Nanobody mutations against a Vibrio parahaemolyticus nucleotidyltransferase domain-containing protein

Target sequence: MEMEKLNLDHLPLQKALVESAYNAFVNEENVIAAVLLGSLSSGKGDRVSDADVVVFTKNNFHKNAEPCFAQSEANREIFYRLEGDHNEMAHFKKYIFNDLTSAEIHCLDLSEPFKLSKPFIILFDKDEFIN

Starting nanobody, numbered sequentially rather than by an antibody scheme: QVQLQESGGGSVQAGGSLRLSCVASGSGSRLLAVDWYRQAPGKQRELVAGITRRGRIEYGDFVKGRFTISRDNAKNTVYLQMDSLKPEDTAVYYCAALFRDADLIFRWYWGHGTQVTVSS

The two are predicted to dock like this:
Amino acid sequence: MEMEKLNLDHLPLQKALVESAYNAFVNEENVIAAVLLGSLSSGKGDRVSDADVVVFTKNNFHKNAEPCFAQSEANREIFYRLEGDHNEMAHFKKYIFNDLTSAEIHCLDLSEPFKLSKPFIILFDKDEFIN
Amino acid sequence: QVQLQESGGGSVQAGGSLRLSCVASGSGSRLLAVDWYRQAPGKQRELVAGITRRGRIEYGDFVKGRFTISRDNAKNTVYLQMDSLKPEDTAVYYCAALFRDADLIFRWYWGHGTQVTVSS
């Protein structure tokens, strides 16, 4: 569990977004890892920073993750939501919430080659796939 | 570079047993998972069994209870023990290995396949 290396106590709204994504995906059998990207992962985040999360899946779970997305959205007022596919192995949703915070959640299936670029913080990594 | 070699296929009578072996290694890359798949003529490839780096095991629904996947880390070898074989298990069996290299590129590598034939 890598969440303890990430200190967002000074950014409670962003911390809540990251924790919601963590909790929505961590217990799914076909979800193997998740990382936080962007300024929050490098310690340079502020109150307008995006919570940018990549969730790694297997067995094409990216195409069946709607319940996980719904859980991550729960109890939030959404001003804007965009969803789509970057390609056949990558599905995403992007949000702006009414409190003007924002998040991106990308489900990336490892059925085809993928490169993970630094910097990132591991949110969870069930079989040391990343670490 | 990644090296992956299957062995252990062959012909057997129904009710018999075979053990498949997959040796998988990669200089500069970390082995994350080894899966066995099979494909019979005219059918889609299907998962038989898989084992991850941390030892988490998964089986395809059709082979539950008859096949066992295991790993010997000292020999870099993953085994598929196939017991109580049926003619419907006749297929080419493929080892597939997921590696992560030093550049954090994740890639599956596939063996050439080994034929398993089960006669009634």
């Amino acid at each position: 569990m890598e969440m303890e290396k990430l200190n967002l106590d000074h950014l409670p709204l962003q911390k809540a977004l990251v924790e919601s994504a963590y909790n929505a995906f961590v217990n799914e059998e076909n979800v193997i890892a998740a990382v936080l990207l962007g300024s929050l992962s490098s310690g340079k985040g502020d109150r307008v920073s995006d919570a940018d999360v990549v969730v790694f899946t297997k067995n094409n779970f990216h195409k069946n993750a709607e319940p996980c997305f719904a859980q991550s959205e729960a109890n939030r007022e959404i001003f804007y939501r965009l969803e789509g596919d970057h390609n056949e192995m990558a599905h995403f949703k992007k949000y702006i919430f009414n409190d003007l915070t924002s998040a991106e959640i990308h489900c990336l299936d490892l059925s085809e080659p993928f490169k993970l670029s630094k910097p990132f913080i591991i949110l969870f990594d069930k079989d040391e796939f990343i670490n | 570079q990644v090296q992956l070699q299957e062995s252990g296929g062959g012909s057997v009578q129904a009710g018999g047993s075979l053990r498949l072996s997959c040796v998988a290694s990669g200089s500069g890359s970390r082995l994350l998972a080894v899966d066995w798949y099979r494909q019979a003529p005219g059918k889609q490839r299907e998962l038989v069994a898989g084992i991850t780096r941390r030892g988490r095991i998964e089986y395809g629904d059709f082979v539950k209870g008859r096949f066992t996947i295991s790993r010997d880390n000292a020999k870099n070898t993953v085994y598929l023990q196939m017991d109580s074989l049926k003619p419907e298990d006749t297929a080419v069996y493929y080892c597939a290995a997921l590696f992560r290299d030093a550049d954090l590129i994740f890639r599956w590598y596939w063996g050439h396949g080994t034929q398993v034939t089960v006669s009634s």

Every structure and every effect on binding described here is a computed prediction, not a measurement.

Round 1. Q: What does F106E do in the binder's CDR3? A: The design ranks lower. Phe106 lies against the target's Leu110, Phe129 and Ile130, and its backbone hydrogen-bonds to that of Phe114. With glutamate, the binder cannot be placed reliably. A charged group is probably a poor substitute for a ring on this hydrophobic patch.

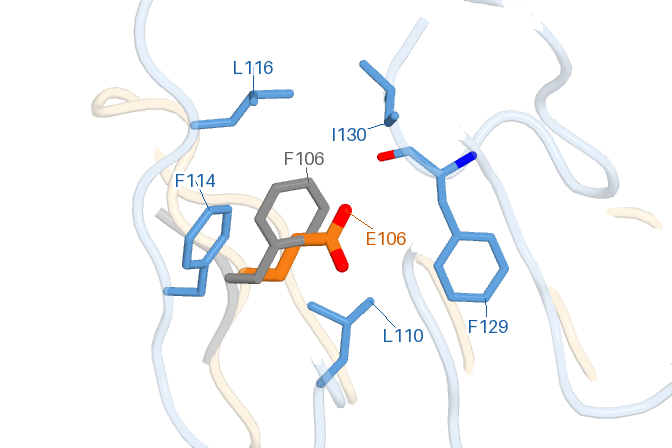
F106E laid onto the parent's pose near Leu110, Phe114, Phe129 and Ile130, with the old side chain gray, the new one orange and target residues blue. Each close-up shows one of several predicted models, with close polar atoms joined by dashes; the text goes by what most predictions agree on, which may be fewer bonds.

Round 2. Q: How does R56K, in CDR2, compare with the parent sequence? A: The modelled interaction gets weaker. Arg56 forms a salt bridge with the target's Asp127, although it also sits near the positive Lys58. Lysine keeps the charge, yet the binding arrangement becomes uncertain, suggesting that arginine's reach or its broad guanidinium group matters.

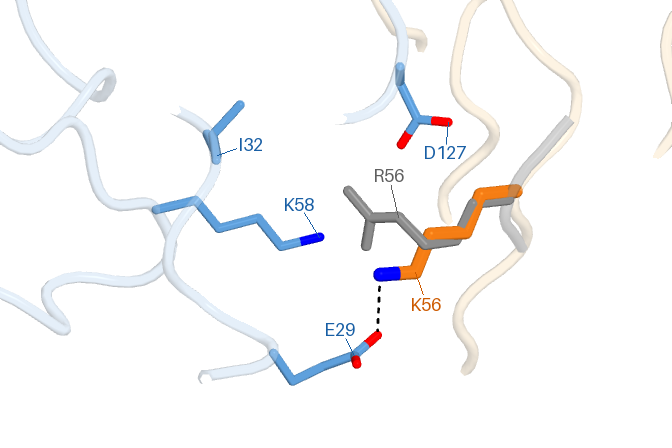
R56K with the target's Glu29, Ile32, Lys58 and Asp127.

Round 3. Q: What follows from R54F, also in CDR2? A: The design ranks far higher and becomes the parent sequence. Arg54 rests on the target's Asp127 and Glu128 and forms a salt bridge with the latter. Phenylalanine gives up the bridge but still covers both residues. Meanwhile, the binder's Arg30 gains a hydrogen bond to the Glu128 backbone, and its Arg53 settles against Asp127 and bonds to that backbone. The ring may help its neighbours seat themselves on this acidic loop.

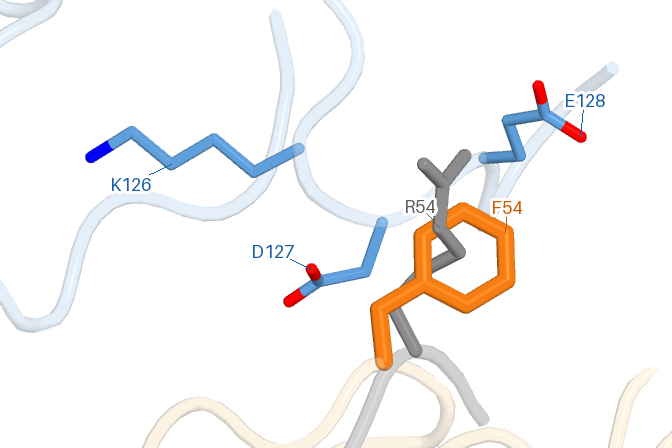
R54F with the target's Lys126, Asp127 and Glu128.

Round 4. Q: How does the binder respond to F106L? A: Its modelled interaction becomes much weaker. Leucine is hydrophobic, like the phenylalanine it replaces against the target's Leu110, Phe129 and Ile130, but no dependable complex emerges. Taken with round 1, this suggests that the patch needs the size and flat shape of the ring as well as a nonpolar surface.

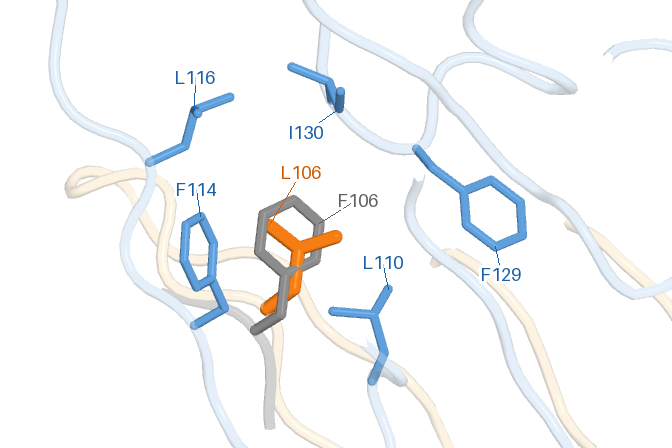
F106L with the target's Leu110, Phe114, Phe129 and Ile130.

Round 5. Q: Where does the CDR2 mutation R53I rank? A: Far lower than the parent sequence. Arg53 leans on the target's Asp127, hydrogen-bonds to its backbone and forms a salt bridge with Glu128. Isoleucine's side chain can supply neither polar interaction, which probably explains why the binder's position is left in doubt.

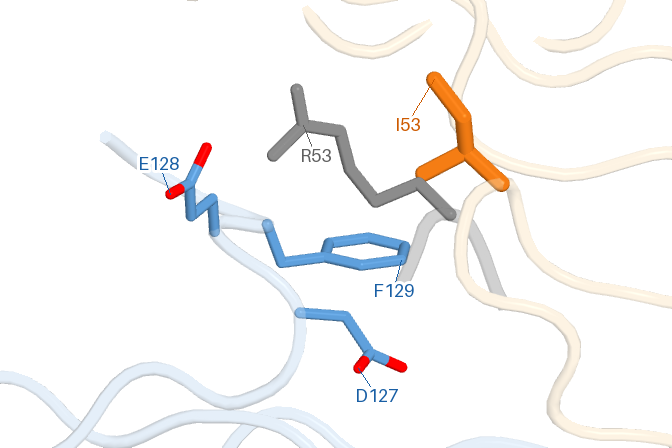
R53I with the target's Asp127, Glu128 and Phe129.

Round 6. Q: What is the effect of R100K in CDR3? A: The modelled interaction weakens sharply. Arg100 donates hydrogen bonds to the backbone of the target's Phe129 and Ile130, whereas the lysine variant has no trustworthy placement. A guanidinium group can span neighbouring carbonyl oxygens, an arrangement that lysine's single amino group may struggle to copy.

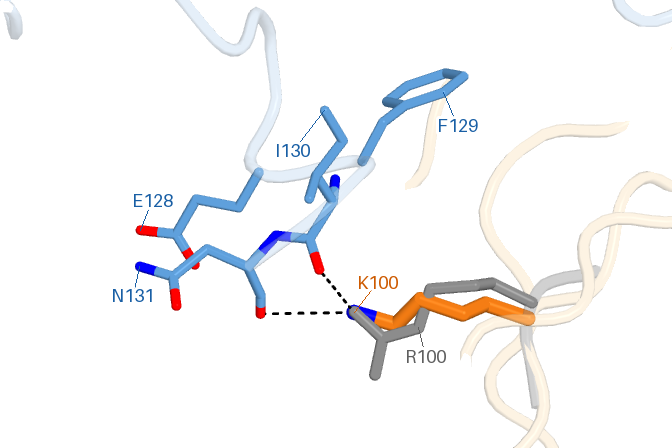
R100K with the target's Glu128, Phe129, Ile130 and Asn131.

Round 7. Q: What happens with R53L in CDR2? A: This design ranks far lower, and how it would sit on the target is unclear. Leucine branches differently from isoleucine, but it equally lacks arginine's means of bonding to the target's Asp127 backbone and Glu128 side chain. Both results suggest that nonpolar bulk cannot replace those interactions.

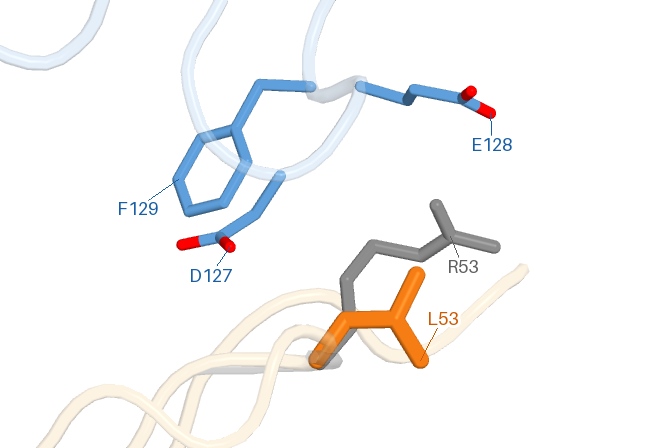
R53L laid onto the parent's pose, with the target's Asp127, Glu128 and Phe129.

Round 8. Q: How does E58L, in CDR2, affect the design? A: The modelled interaction gets stronger, and the mutation is carried forward. The binder's Glu58 has a salt bridge to the target's Lys58 and a hydrogen bond to Asn59, but it also presses against the like-charged Glu29. Leucine keeps only the contact with Glu29, while the binder's framework Leu47 now meets Asn59. Relief of charge repulsion plausibly outweighs the lost polar bonds.

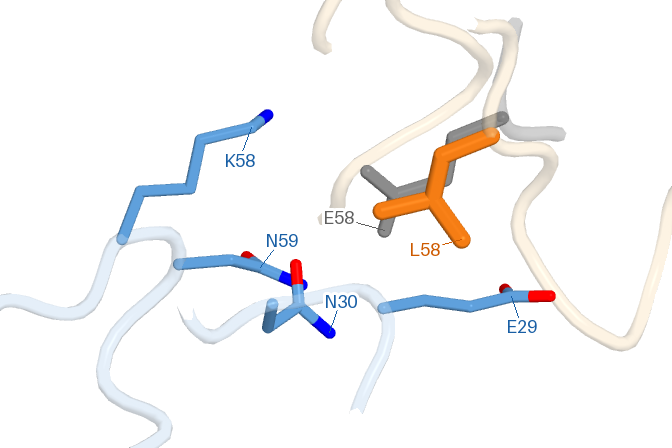
E58L with the target's Glu29, Asn30, Lys58 and Asn59.

Round 9. Q: What comes of L104I in CDR3? A: The design ranks much lower. Both leucine and isoleucine touch the target's Leu116 and Phe120 and pair with Leu116 through a backbone hydrogen bond, so the local contacts do not explain the drop. Elsewhere, the binder's Arg100 loses its bond to the Phe129 backbone. Branching closer to the main chain may shift CDR3, though that is tentative.

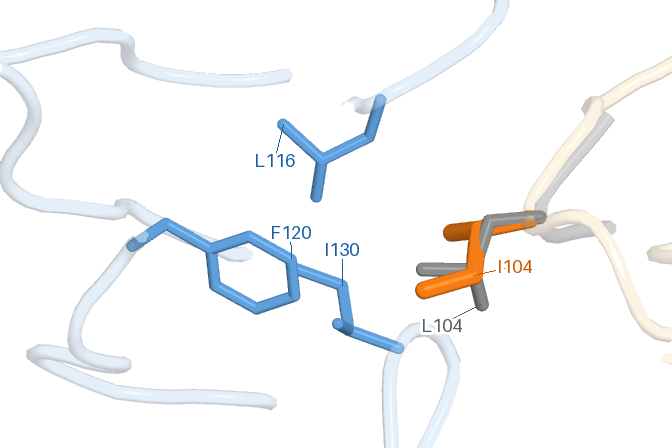
L104I with the target's Leu116, Phe120 and Ile130.

Round 10. Q: How does R56D fare in CDR2? A: The modelled interaction is far weaker. In the parent sequence, Arg56 now hydrogen-bonds to the target's Glu29 backbone and lies along the like-charged Lys126, while keeping its salt bridge to Asp127. Aspartate leaves the complex poorly defined. It is probably too short to make arginine's contacts, and it brings a negative charge toward Asp127.

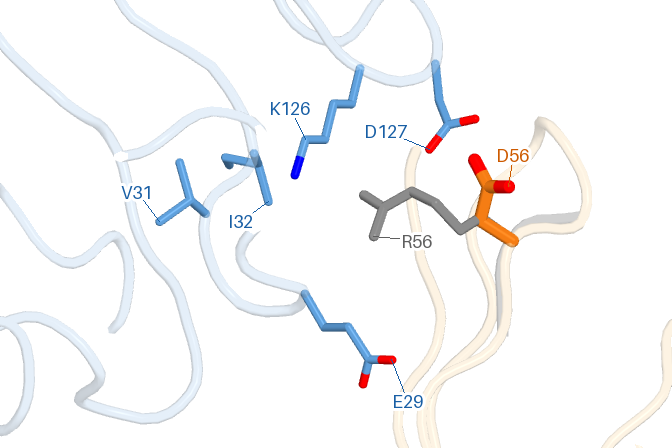
R56D laid onto the parent's pose, with the target's Glu29, Lys126 and Asp127.

Round 11. Q: What does L98G do in CDR3? A: It leaves the design ranking far lower. Leu98 makes hydrophobic contact with the target's Phe129, and with glycine no convincing binding arrangement is predicted. Removing the side chain probably opens a gap beside that ring, and glycine's flexibility may also loosen the base of the loop.

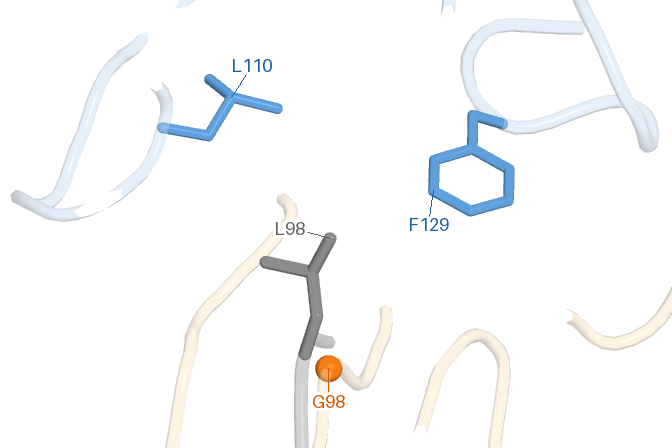
L98G laid onto the parent's pose, with the target's Leu110 and Phe129.

Round 12. Q: What is the result of I105V in CDR3? A: The design ranks higher, so Val105 joins the parent sequence. Isoleucine and valine both rest against the target's Lys115, and the contacts offer no explanation for the gain. Valine does keep the branched shape that suits an extended backbone, while being one carbon smaller.

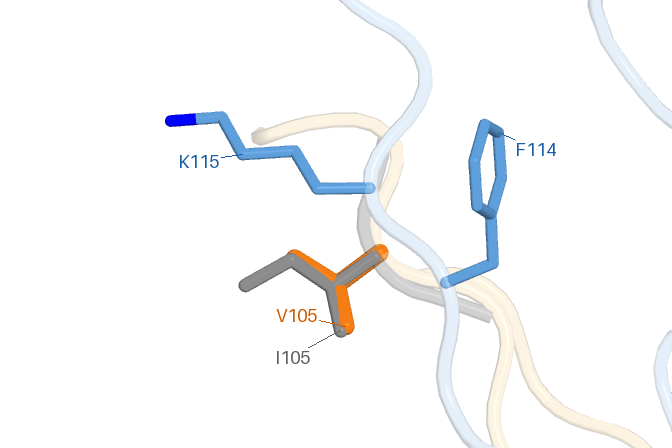
I105V with the target's Phe114 and Lys115.

Round 13. Q: How does W108Q, in CDR3, compare with the parent sequence? A: The modelled interaction strengthens, and this mutation is kept. Trp108 touches the target's Lys58 and Ser111 and hydrogen-bonds to the Leu110 backbone. Glutamine retains only the Ser111 contact, but the binder's framework Tyr37 gains a hydrogen bond to the target's Asn59, and its Leu98 reaches Leu110. Removing the bulky indole may let the surrounding surfaces close together.

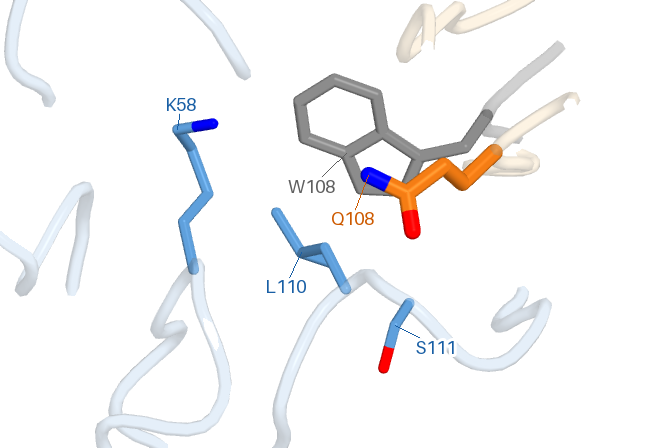
W108Q with the target's Lys58, Leu110 and Ser111.

Round 14. Q: Where does L104D in CDR3 leave the design? A: It ranks lower. Aspartate preserves the backbone hydrogen bond to the target's Leu116 but gives up leucine's hydrophobic contact with Leu116 and Phe120. The binder's Arg53 also loses its salt bridge to Glu128. Since isoleucine keeps the local contacts and still falls behind, this site seems to favor leucine's particular shape as well as its nonpolar character.

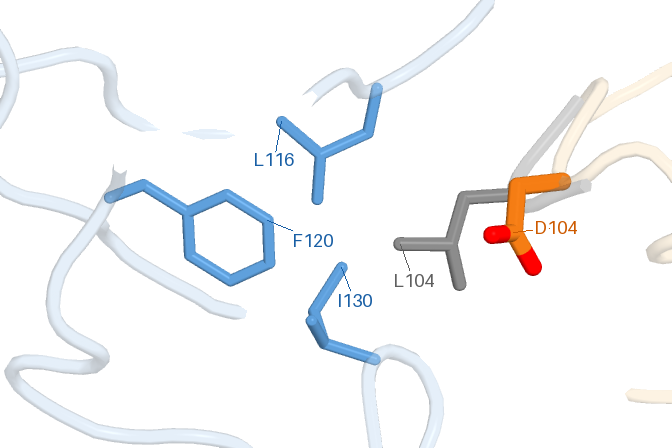
L104D with the target's Leu116, Phe120 and Ile130.

Round 15. Q: What does R56K do in CDR2 of the current parent sequence? A: The modelled interaction gets much weaker, and the binder again has no reliable position. Arg56 here links the target's Glu29 backbone to the Asp127 side chain while lying along Lys126. With lysine and aspartate both falling short, the likely requirement is a long, positive side chain that can bond in several directions.

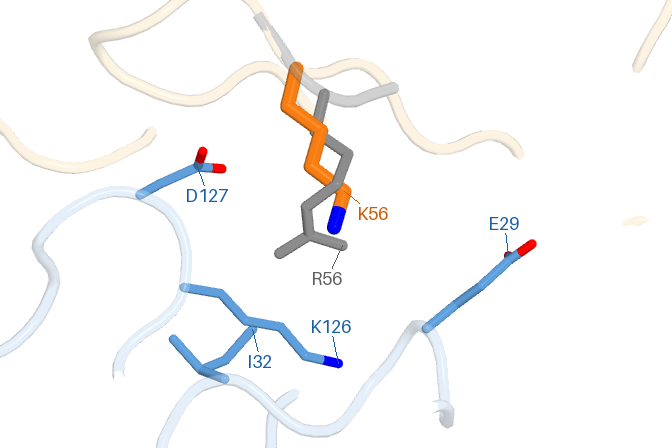
R56K with the target's Glu29, Ile32, Lys126 and Asp127.

Round 16. Q: What is the effect of R30L in CDR1? A: The design ranks about the same, and the parent sequence stays as it is. Arg30 hydrogen-bonds to the backbone of the target's Glu128 and Asn131, whereas leucine makes no lasting contact with the target. Those bonds therefore appear to add little, perhaps because water can readily replace them.

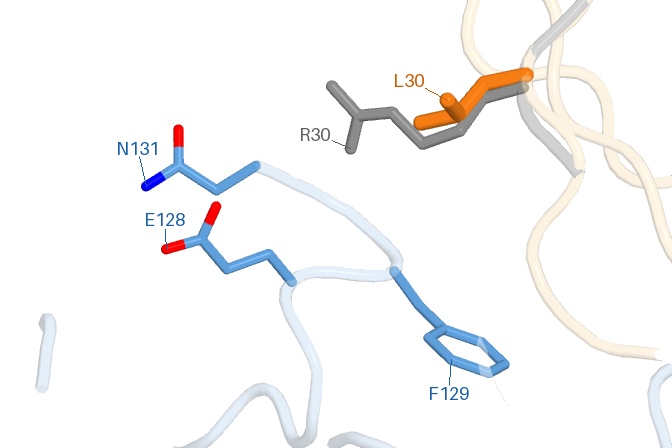
R30L with the target's Glu128, Phe129 and Asn131.

Round 17. Q: How does the binder fare with R100A in CDR3? A: It ranks far lower, with no well-defined complex. Alanine's methyl group cannot make arginine's hydrogen bonds to the backbone of the target's Phe129 and Ile130. Unlike the backbone bonds made by the binder's Arg30, these seem central to holding the interface together.

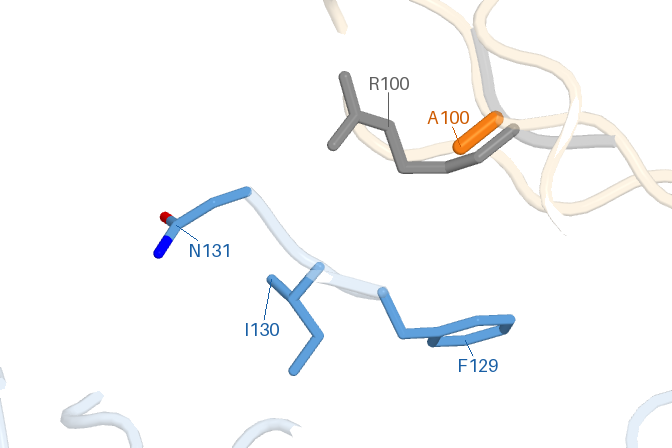
R100A with the target's Phe129, Ile130 and Asn131.

Round 18. Q: What follows from R100Y in CDR3? A: The modelled interaction weakens greatly, and the docking is uncertain. Tyrosine offers bulk and a hydroxyl group, but probably cannot reproduce arginine's hold on the backbone of the target's Phe129 and Ile130. The results for lysine, alanine and tyrosine together point to a need for the guanidinium group itself.

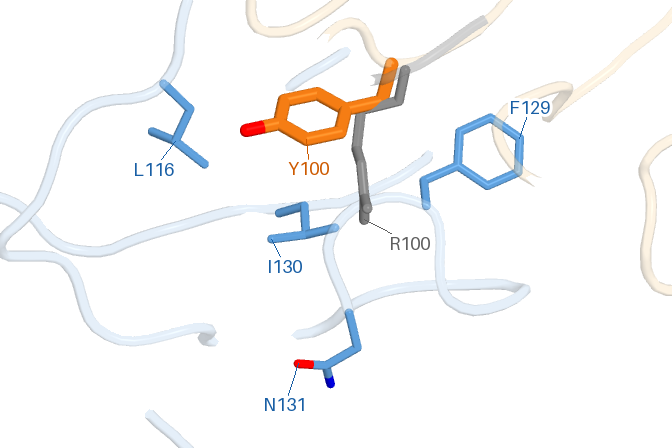
R100Y laid onto the parent's pose, with the target's Leu116, Phe129, Ile130 and Asn131.

The best design overall carries R54F, E58L, I105V and W108Q. It ranks far higher than the starting nanobody, and its interface is predicted with confidence.

Final sequence: QVQLQESGGGSVQAGGSLRLSCVASGSGSRLLAVDWYRQAPGKQRELVAGITRFGRILYGDFVKGRFTISRDNAKNTVYLQMDSLKPEDTAVYYCAALFRDADLVFRQYWGHGTQVTVSS

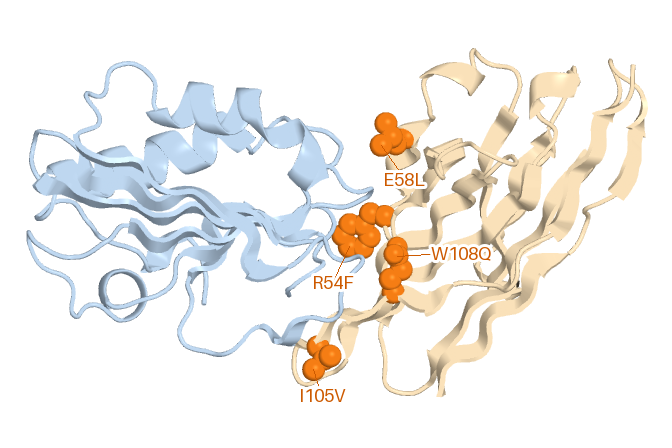
The whole final complex, with the target pale blue, the binder pale orange and the side chains that differ from the start as orange spheres.

What does this target want from a binder? The predictions favor hydrophobic cover for the target's Leu110, Phe129 and Ile130, supplied by the binder's aromatic Phe106 with help from Leu98. They favor leucine at binder position 104, against the target's Leu116 and Phe120, with backbone hydrogen bonds tying CDR3 to the strand from Phe114 to Leu116. They also favor arginine at binder positions 53, 56 and 100. Arg53 and Arg56 engage the target's acidic Glu128 and Asp127, and Arg100 holds the backbone of Phe129 and Ile130.

Around this core, the preferred binder residues are phenylalanine at 54, an uncharged leucine at 58 beside the target's Glu29, and the smaller valine and glutamine at 105 and 108. Position 30 accepts either arginine or leucine. The predictions argue against replacing the three key arginines, even with lysine at 56 or 100, against shrinking Leu98 or Phe106 or reshaping Leu104, and against acidic side chains on the hydrophobic surfaces or facing the target's Glu29 and Asp127.